Biochemist: The target is a nucleotidyltransferase domain from Bacteroidales: MNRKELVKRLKYMIKSVAPNSQTILYGSEARGEAKQNSDIDILILVDKDTVSPMEEDVITAPIYDLEIETGTIISPIVMTRKAWEAAKRKTVFYYNVMKDGVLL

The starting antibody Fv, numbered sequentially along each chain, is: VH: EVQLVQSGAEVKKPGASVKVSCKASGYTSTKYTSHWVRQAPGQGLEWIGGIAANPDNTKYRQKFQGRVTMTADTSTSTVYMELSSLRSEDTAVYYCARIIFNDRSGVRIRALRVWGQGTLVTVSS VL: DVQVTQSPSSLSASVGDRVTITCRSSQSLLLSKKRIHRSWYLHKPGKAPQLLIYEVSNRLSGVPDRFSGSGSGTDFTLTISSLQPEDFATYYCMQLRALTVTFGQGTKVEIK

Structural biologist: Every structure and binding outcome here is a computational prediction, not an assay result.

Biochemist: What is the expected outcome of heavy-chain F101Y with light-chain A98Y?

Structural biologist: In CDR-H3, F101 rests against target I68 and E69; in CDR-L3, A98 meets target E67 and G71. Predicted binding improves greatly, making this variant the baseline. The pose shifts, with heavy-chain Y101 against target D65 and I68, and light-chain Y98 across target E67, I68, G71 and I73. Heavy-chain N102 gains a hydrogen bond to target D65. Broader aromatic packing probably helps, though neither replacement can be credited alone.

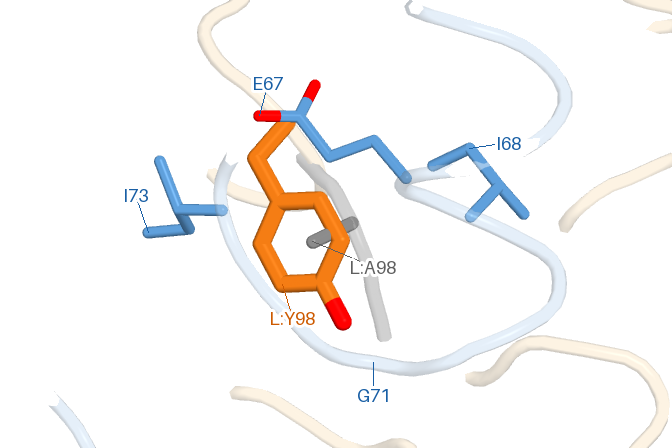
Light-chain A98Y is shown with the old side chain gray, the new one orange, and target E67, I68, G71 and I73 blue. Throughout, dashed lines are the polar contacts of just the one model drawn; the text counts only contacts that most of the models share.

Biochemist: Does light-chain R35T/H37Y change the hold on the target?

Structural biologist: Within CDR-L1, R35 leans on target Y64, while H37 has no stable contact in the baseline. The predicted hold becomes firmer, so both replacements join the baseline. Y37 takes over against target Y64, and T35 grazes target T60 and P76. Heavy-chain Y101 also reaches target Y64, while heavy-chain R110 switches its salt bridge from target D65 to D57. The target's tyrosine may prefer aromatic neighbors.

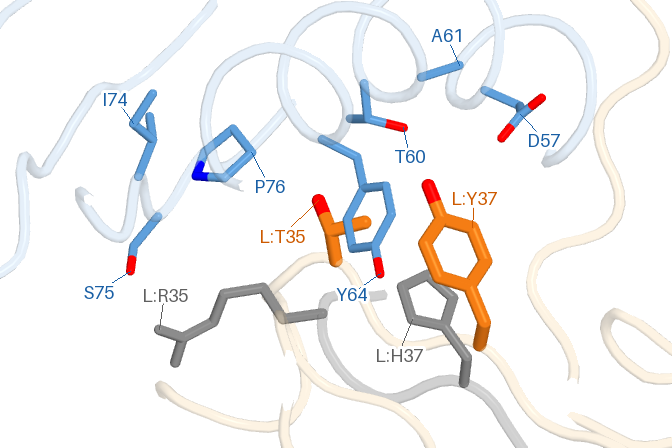
Light-chain R35T/H37Y is shown near target T60, Y64 and P76.

Biochemist: Is heavy-chain K31N/N102D worth pursuing?

Structural biologist: K31, in CDR-H1, currently has no consistent partner; N102, in CDR-H3, hydrogen-bonds to target D65. No, predicted binding is far worse. No reliable pose emerges, so repulsion between the new aspartate and target D65 is only a plausible explanation.

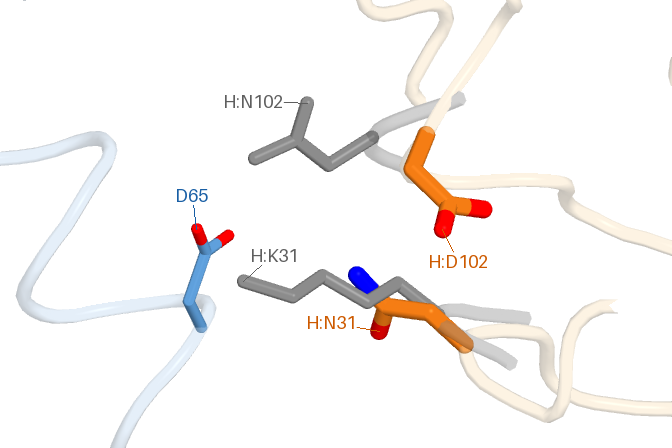
Heavy-chain K31N/N102D is laid onto the baseline pose beside target D65.

Biochemist: Would skipping light-chain K33L/R97L mean missing a better binder?

Structural biologist: K33, in CDR-L1, touches target I77. R97, in CDR-L3, forms a salt bridge with target E67 and hydrogen bonds to target S75 and the I74 backbone. No, predicted binding declines sharply. The pose shifts and neither leucine finds a lasting contact, probably because leucine cannot supply those polar interactions.

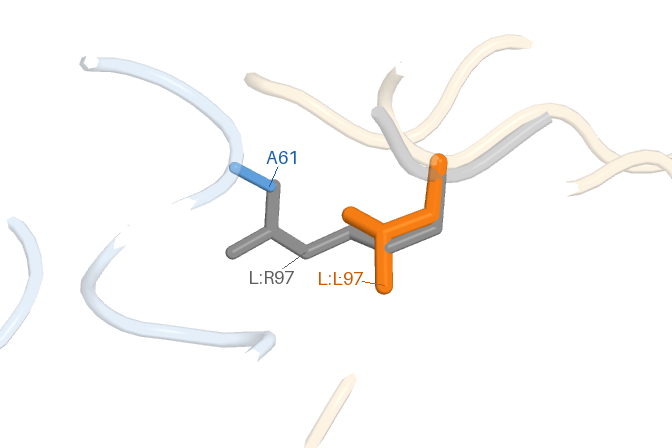
Light-chain R97L is shown near target A61, with the old binder laid onto the new pose.

Biochemist: Is heavy-chain A52F/R108M affinity-enhancing, affinity-reducing or neutral?

Structural biologist: A52, in CDR-H2, brushes target I68. R108, in CDR-H3, pairs with target D65 and lies against target A61, hydrogen-bonding to its backbone. The prediction is strongly affinity-reducing. In a different pose, F52 meets target E69, T70 and G71, and M108 meets target D65 and I68. Lost charge pairing, added bulk or both may be responsible.

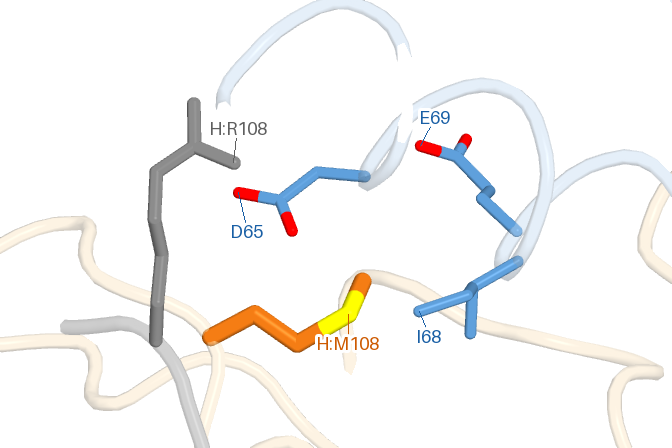
Heavy-chain R108M is shown with target D65, I68 and E69, the old binder laid onto the new pose.

Biochemist: Is binding affected by light-chain L30W/Y37N?

Structural biologist: In CDR-L1, L30 skims target F93 and Y37 presses against target Y64. Yes, predicted binding is impaired. W30 has no stable partner, N37 hardly reaches target Y64, and light-chain K34 loses its salt bridge to target D39. Removing the ring at position 37 plausibly costs packing.

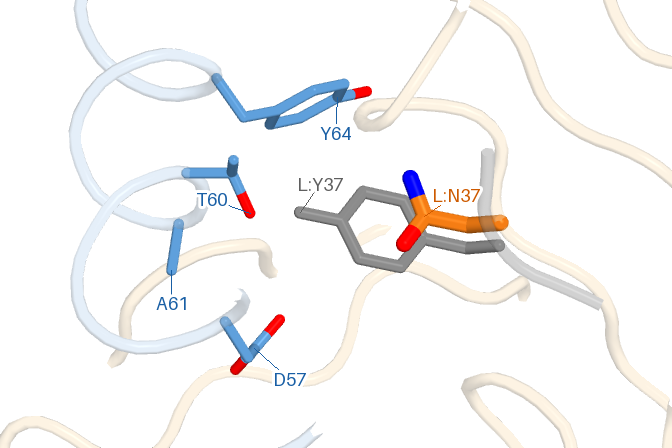
Light-chain Y37N is shown near target D57, T60, A61 and Y64.

Biochemist: What is expected from heavy-chain R108T with light-chain L30W?

Structural biologist: R108 holds target A61 and D65, while L30 just reaches target F93. Predicted binding is greatly diminished. Neither new residue keeps a contact, and the shifted pose loses polar links from both chains. Threonine is probably too short to replace arginine and lacks its charge, though the tryptophan may also contribute.

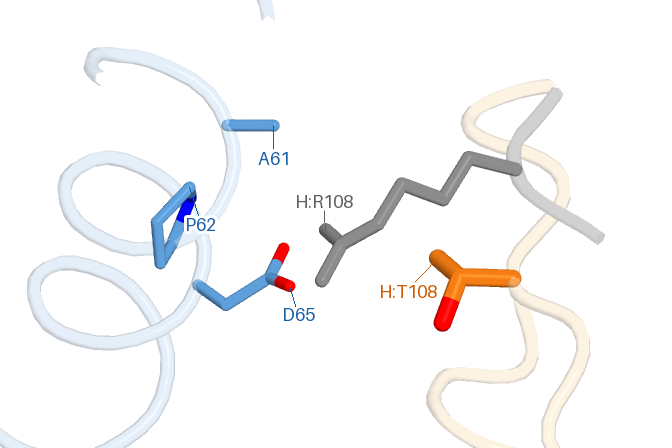
Heavy-chain R108T is shown near target A61, P62 and D65.

Biochemist: Does light-chain R97P/L99F alter the hold?

Structural biologist: In CDR-L3, R97 links to target E67, I74 and S75, and L99 rests on target I68. The predicted hold is much reduced. The pose shifts, P97 has no steady partner, and F99 only brushes target I68. Proline removes the arginine's polar bonds and may also reshape the loop.

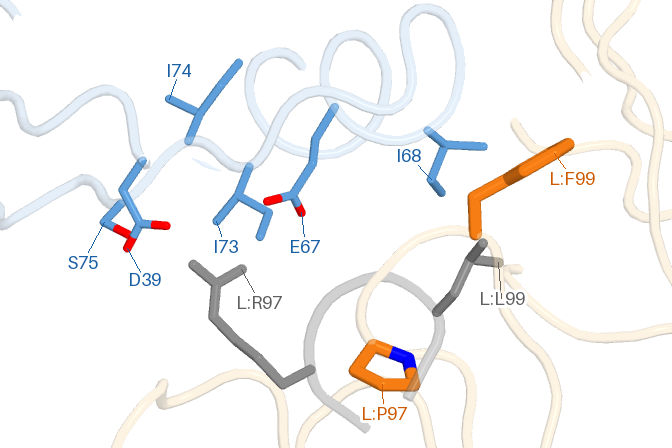
Light-chain R97P/L99F is shown with target E67, I68, I74 and S75.

Biochemist: Is light-chain T35P/Y37K worth pursuing?

Structural biologist: T35 lightly touches target T60 and P76; Y37 sits against target Y64. No, this variant is predicted to bind worse. Both new residues contact target Y64, and P35 also meets target S75. However, heavy-chain Y101 loses its packing with target Y64, and light-chain Y98 its backbone hydrogen bond there. Lysine may support that cluster less well than a ring does.

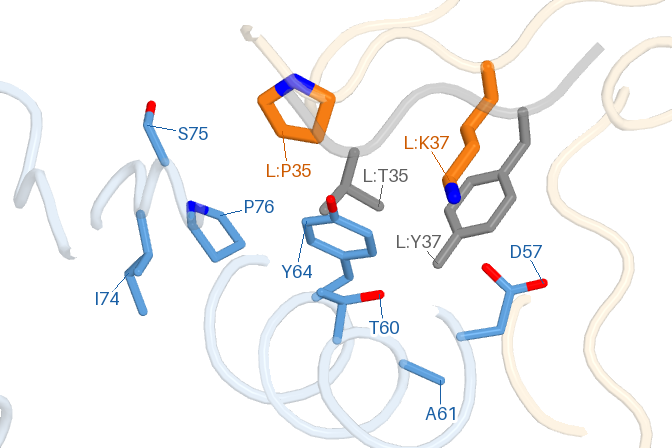
Light-chain T35P/Y37K is shown with target T60, Y64, S75 and P76.

Biochemist: Would passing over heavy-chain N57T with light-chain Y98I cost us a better binder?

Structural biologist: N57, in CDR-H2, hydrogen-bonds to the target I68 backbone; Y98 covers target E67, I68, G71 and I73. No, predicted binding falls steeply. T57 loses that bond. I98 keeps the backbone bond to target Y64 and packs there and on target E67 and I68, but gives up G71 and I73. Shorter reach at both positions probably matters.

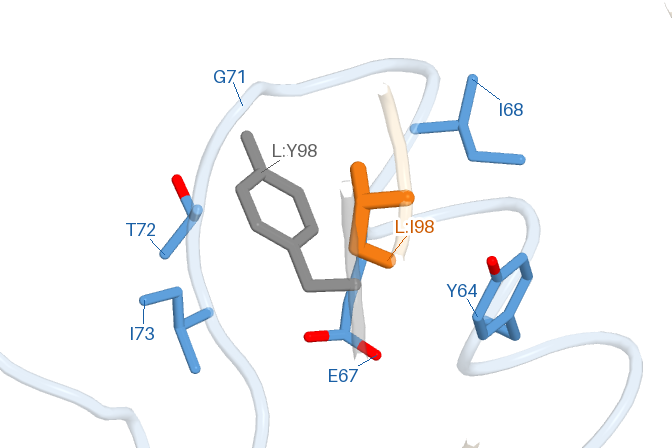
Light-chain Y98I is shown with target Y64, E67, I68, G71 and I73.

Biochemist: How would you classify heavy-chain T33N/Y101M?

Structural biologist: T33, in CDR-H1, touches target I68, and Y101 spans target Y64, D65 and I68. It is predicted to be strongly affinity-reducing. Without a trustworthy pose, contacts cannot explain the result, although flexible methionine may substitute poorly for a flat ring.

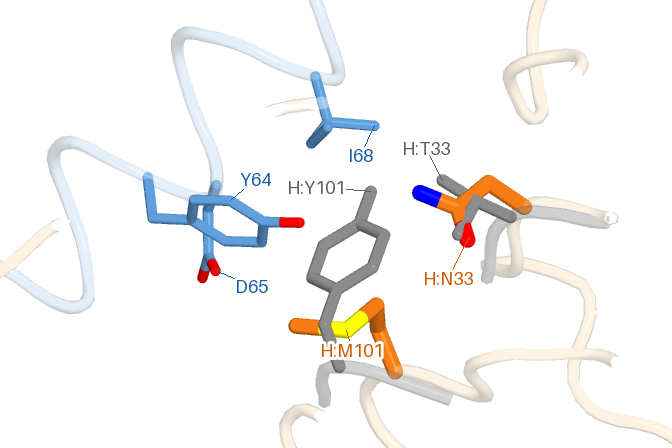
Heavy-chain T33N/Y101M is laid onto the baseline pose beside target Y64, D65 and I68.

Biochemist: Is binding affected by heavy-chain N57Y/Y101I?

Structural biologist: N57 bonds to the target I68 backbone, while Y101 lies across target Y64, D65 and I68. Yes, modelled binding is severely impaired. Y57 settles against target T70 and G71, and I101 retains only target I68. Three hydrogen bonds elsewhere disappear, suggesting that the new shapes disturb the wider fit.

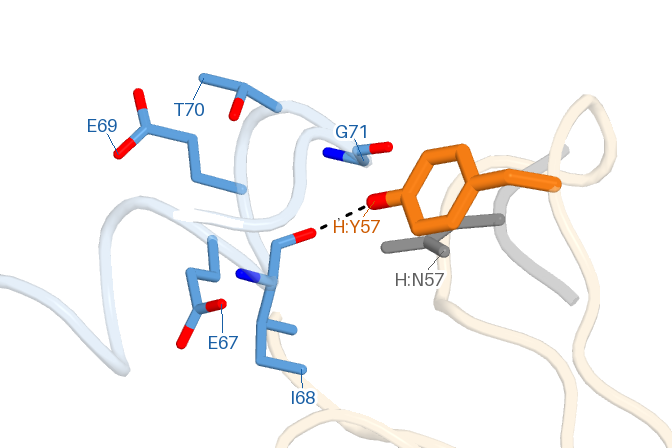
Heavy-chain N57Y is shown near target I68, T70 and G71.

Biochemist: What outcome is expected for heavy-chain T33S/Y101R?

Structural biologist: Both existing residues touch target I68, and Y101 also meets target Y64 and D65. Computed binding is greatly diminished. In a shifted pose, S33 has no lasting contact and R101 pairs with target D65, while heavy-chain N102 and R108 lose hydrogen bonds. A new salt bridge apparently cannot repay those losses and the missing packing.

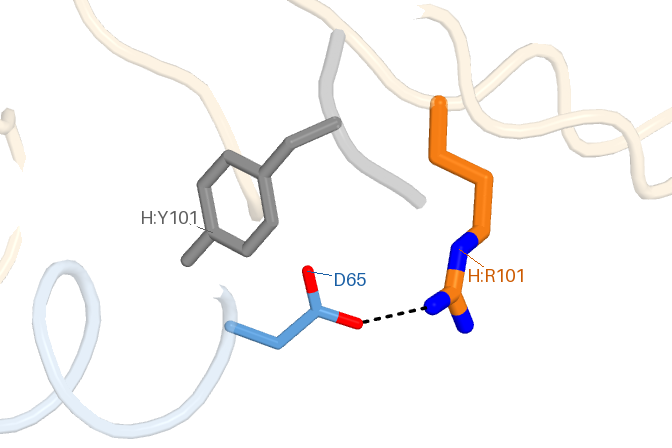
Heavy-chain Y101R is shown with target D65, the old binder laid onto the new pose.

Biochemist: Does heavy-chain N57R with light-chain L96K change the hold?

Structural biologist: N57 bonds to the target I68 backbone; L96, in CDR-L3, grazes target Y64. The predicted hold is far weaker. R57 meets target Y64 and pairs with target E67, and K96 pairs with target D65, but in a different pose. The added charges may favor an arrangement that fits less well overall.

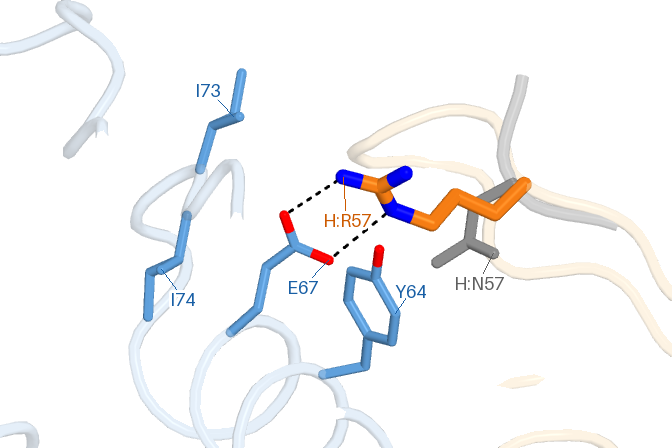
Heavy-chain N57R is shown with target Y64 and E67, the old binder laid onto the new pose.

Biochemist: Is heavy-chain R110M with light-chain L96M worth pursuing?

Structural biologist: R110, in CDR-H3, pairs with target D57 and lies against target Y64, which L96 only skims. No, predicted binding is worse. The methionines preserve those Y64 contacts, but the D57 salt bridge goes, as does the hydrogen bond from heavy-chain N102. Light-chain K34 trades target D39 for E56. Arginine's charge probably contributes beyond its packing.

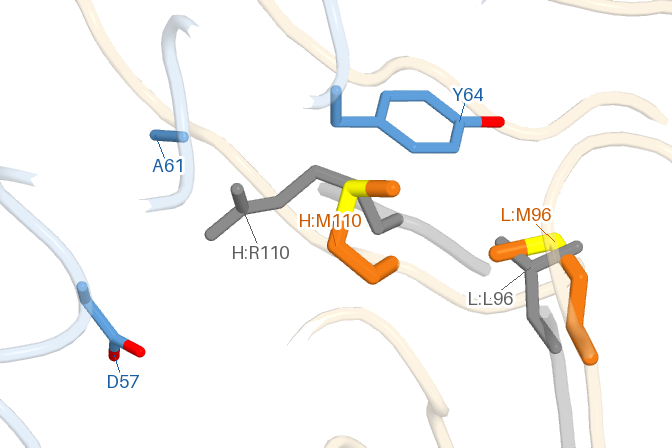
Heavy-chain R110M and light-chain L96M are shown with target D57, A61 and Y64.

Biochemist: Which variant ranks best overall?

Structural biologist: Heavy-chain F101Y with light-chain R35T/H37Y/A98Y has a confidently modelled interface and is predicted to bind far better than the start: VH: EVQLVQSGAEVKKPGASVKVSCKASGYTSTKYTSHWVRQAPGQGLEWIGGIAANPDNTKYRQKFQGRVTMTADTSTSTVYMELSSLRSEDTAVYYCARIIYNDRSGVRIRALRVWGQGTLVTVSS VL: DVQVTQSPSSLSASVGDRVTITCRSSQSLLLSKKTIYRSWYLHKPGKAPQLLIYEVSNRLSGVPDRFSGSGSGTDFTLTISSLQPEDFATYYCMQLRYLTVTFGQGTKVEIK

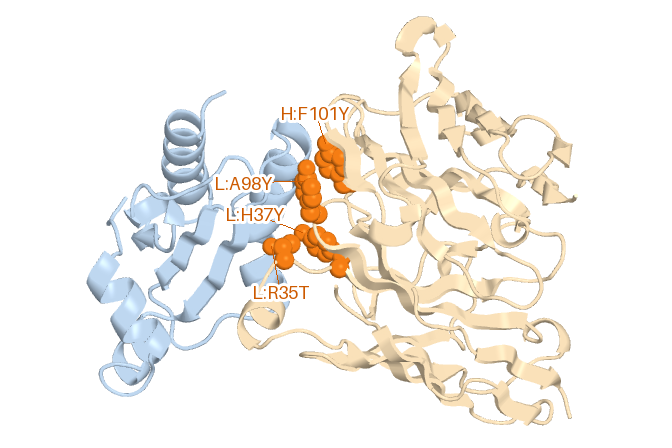
The final complex shows the target in pale blue and the binder in pale orange, with side chains that differ from the start as orange spheres.

Biochemist: What does this target want from a binder?

Structural biologist: The predictions favor tyrosines at heavy-chain 101 and light-chain 37 and 98, gathered around the target's helical Y64 and I68. Heavy-chain T33 and light-chain L99 add packing against target I68.

Around that core, they favor long, positive side chains facing target acids: heavy-chain R108 with D65, heavy-chain R110 with D57, light-chain R97 with E67, and light-chain K34 with D39. Neutral heavy-chain N57 and N102 supply hydrogen bonds to the target's I68 backbone and D65.

Because the replacements come in pairs, individual contributions remain inferred. Still, the predictions argue against replacing those tyrosines with nonaromatic residues, removing those arginines, placing an acid beside target D65, or adding positive charge at the expense of existing packing and hydrogen bonds.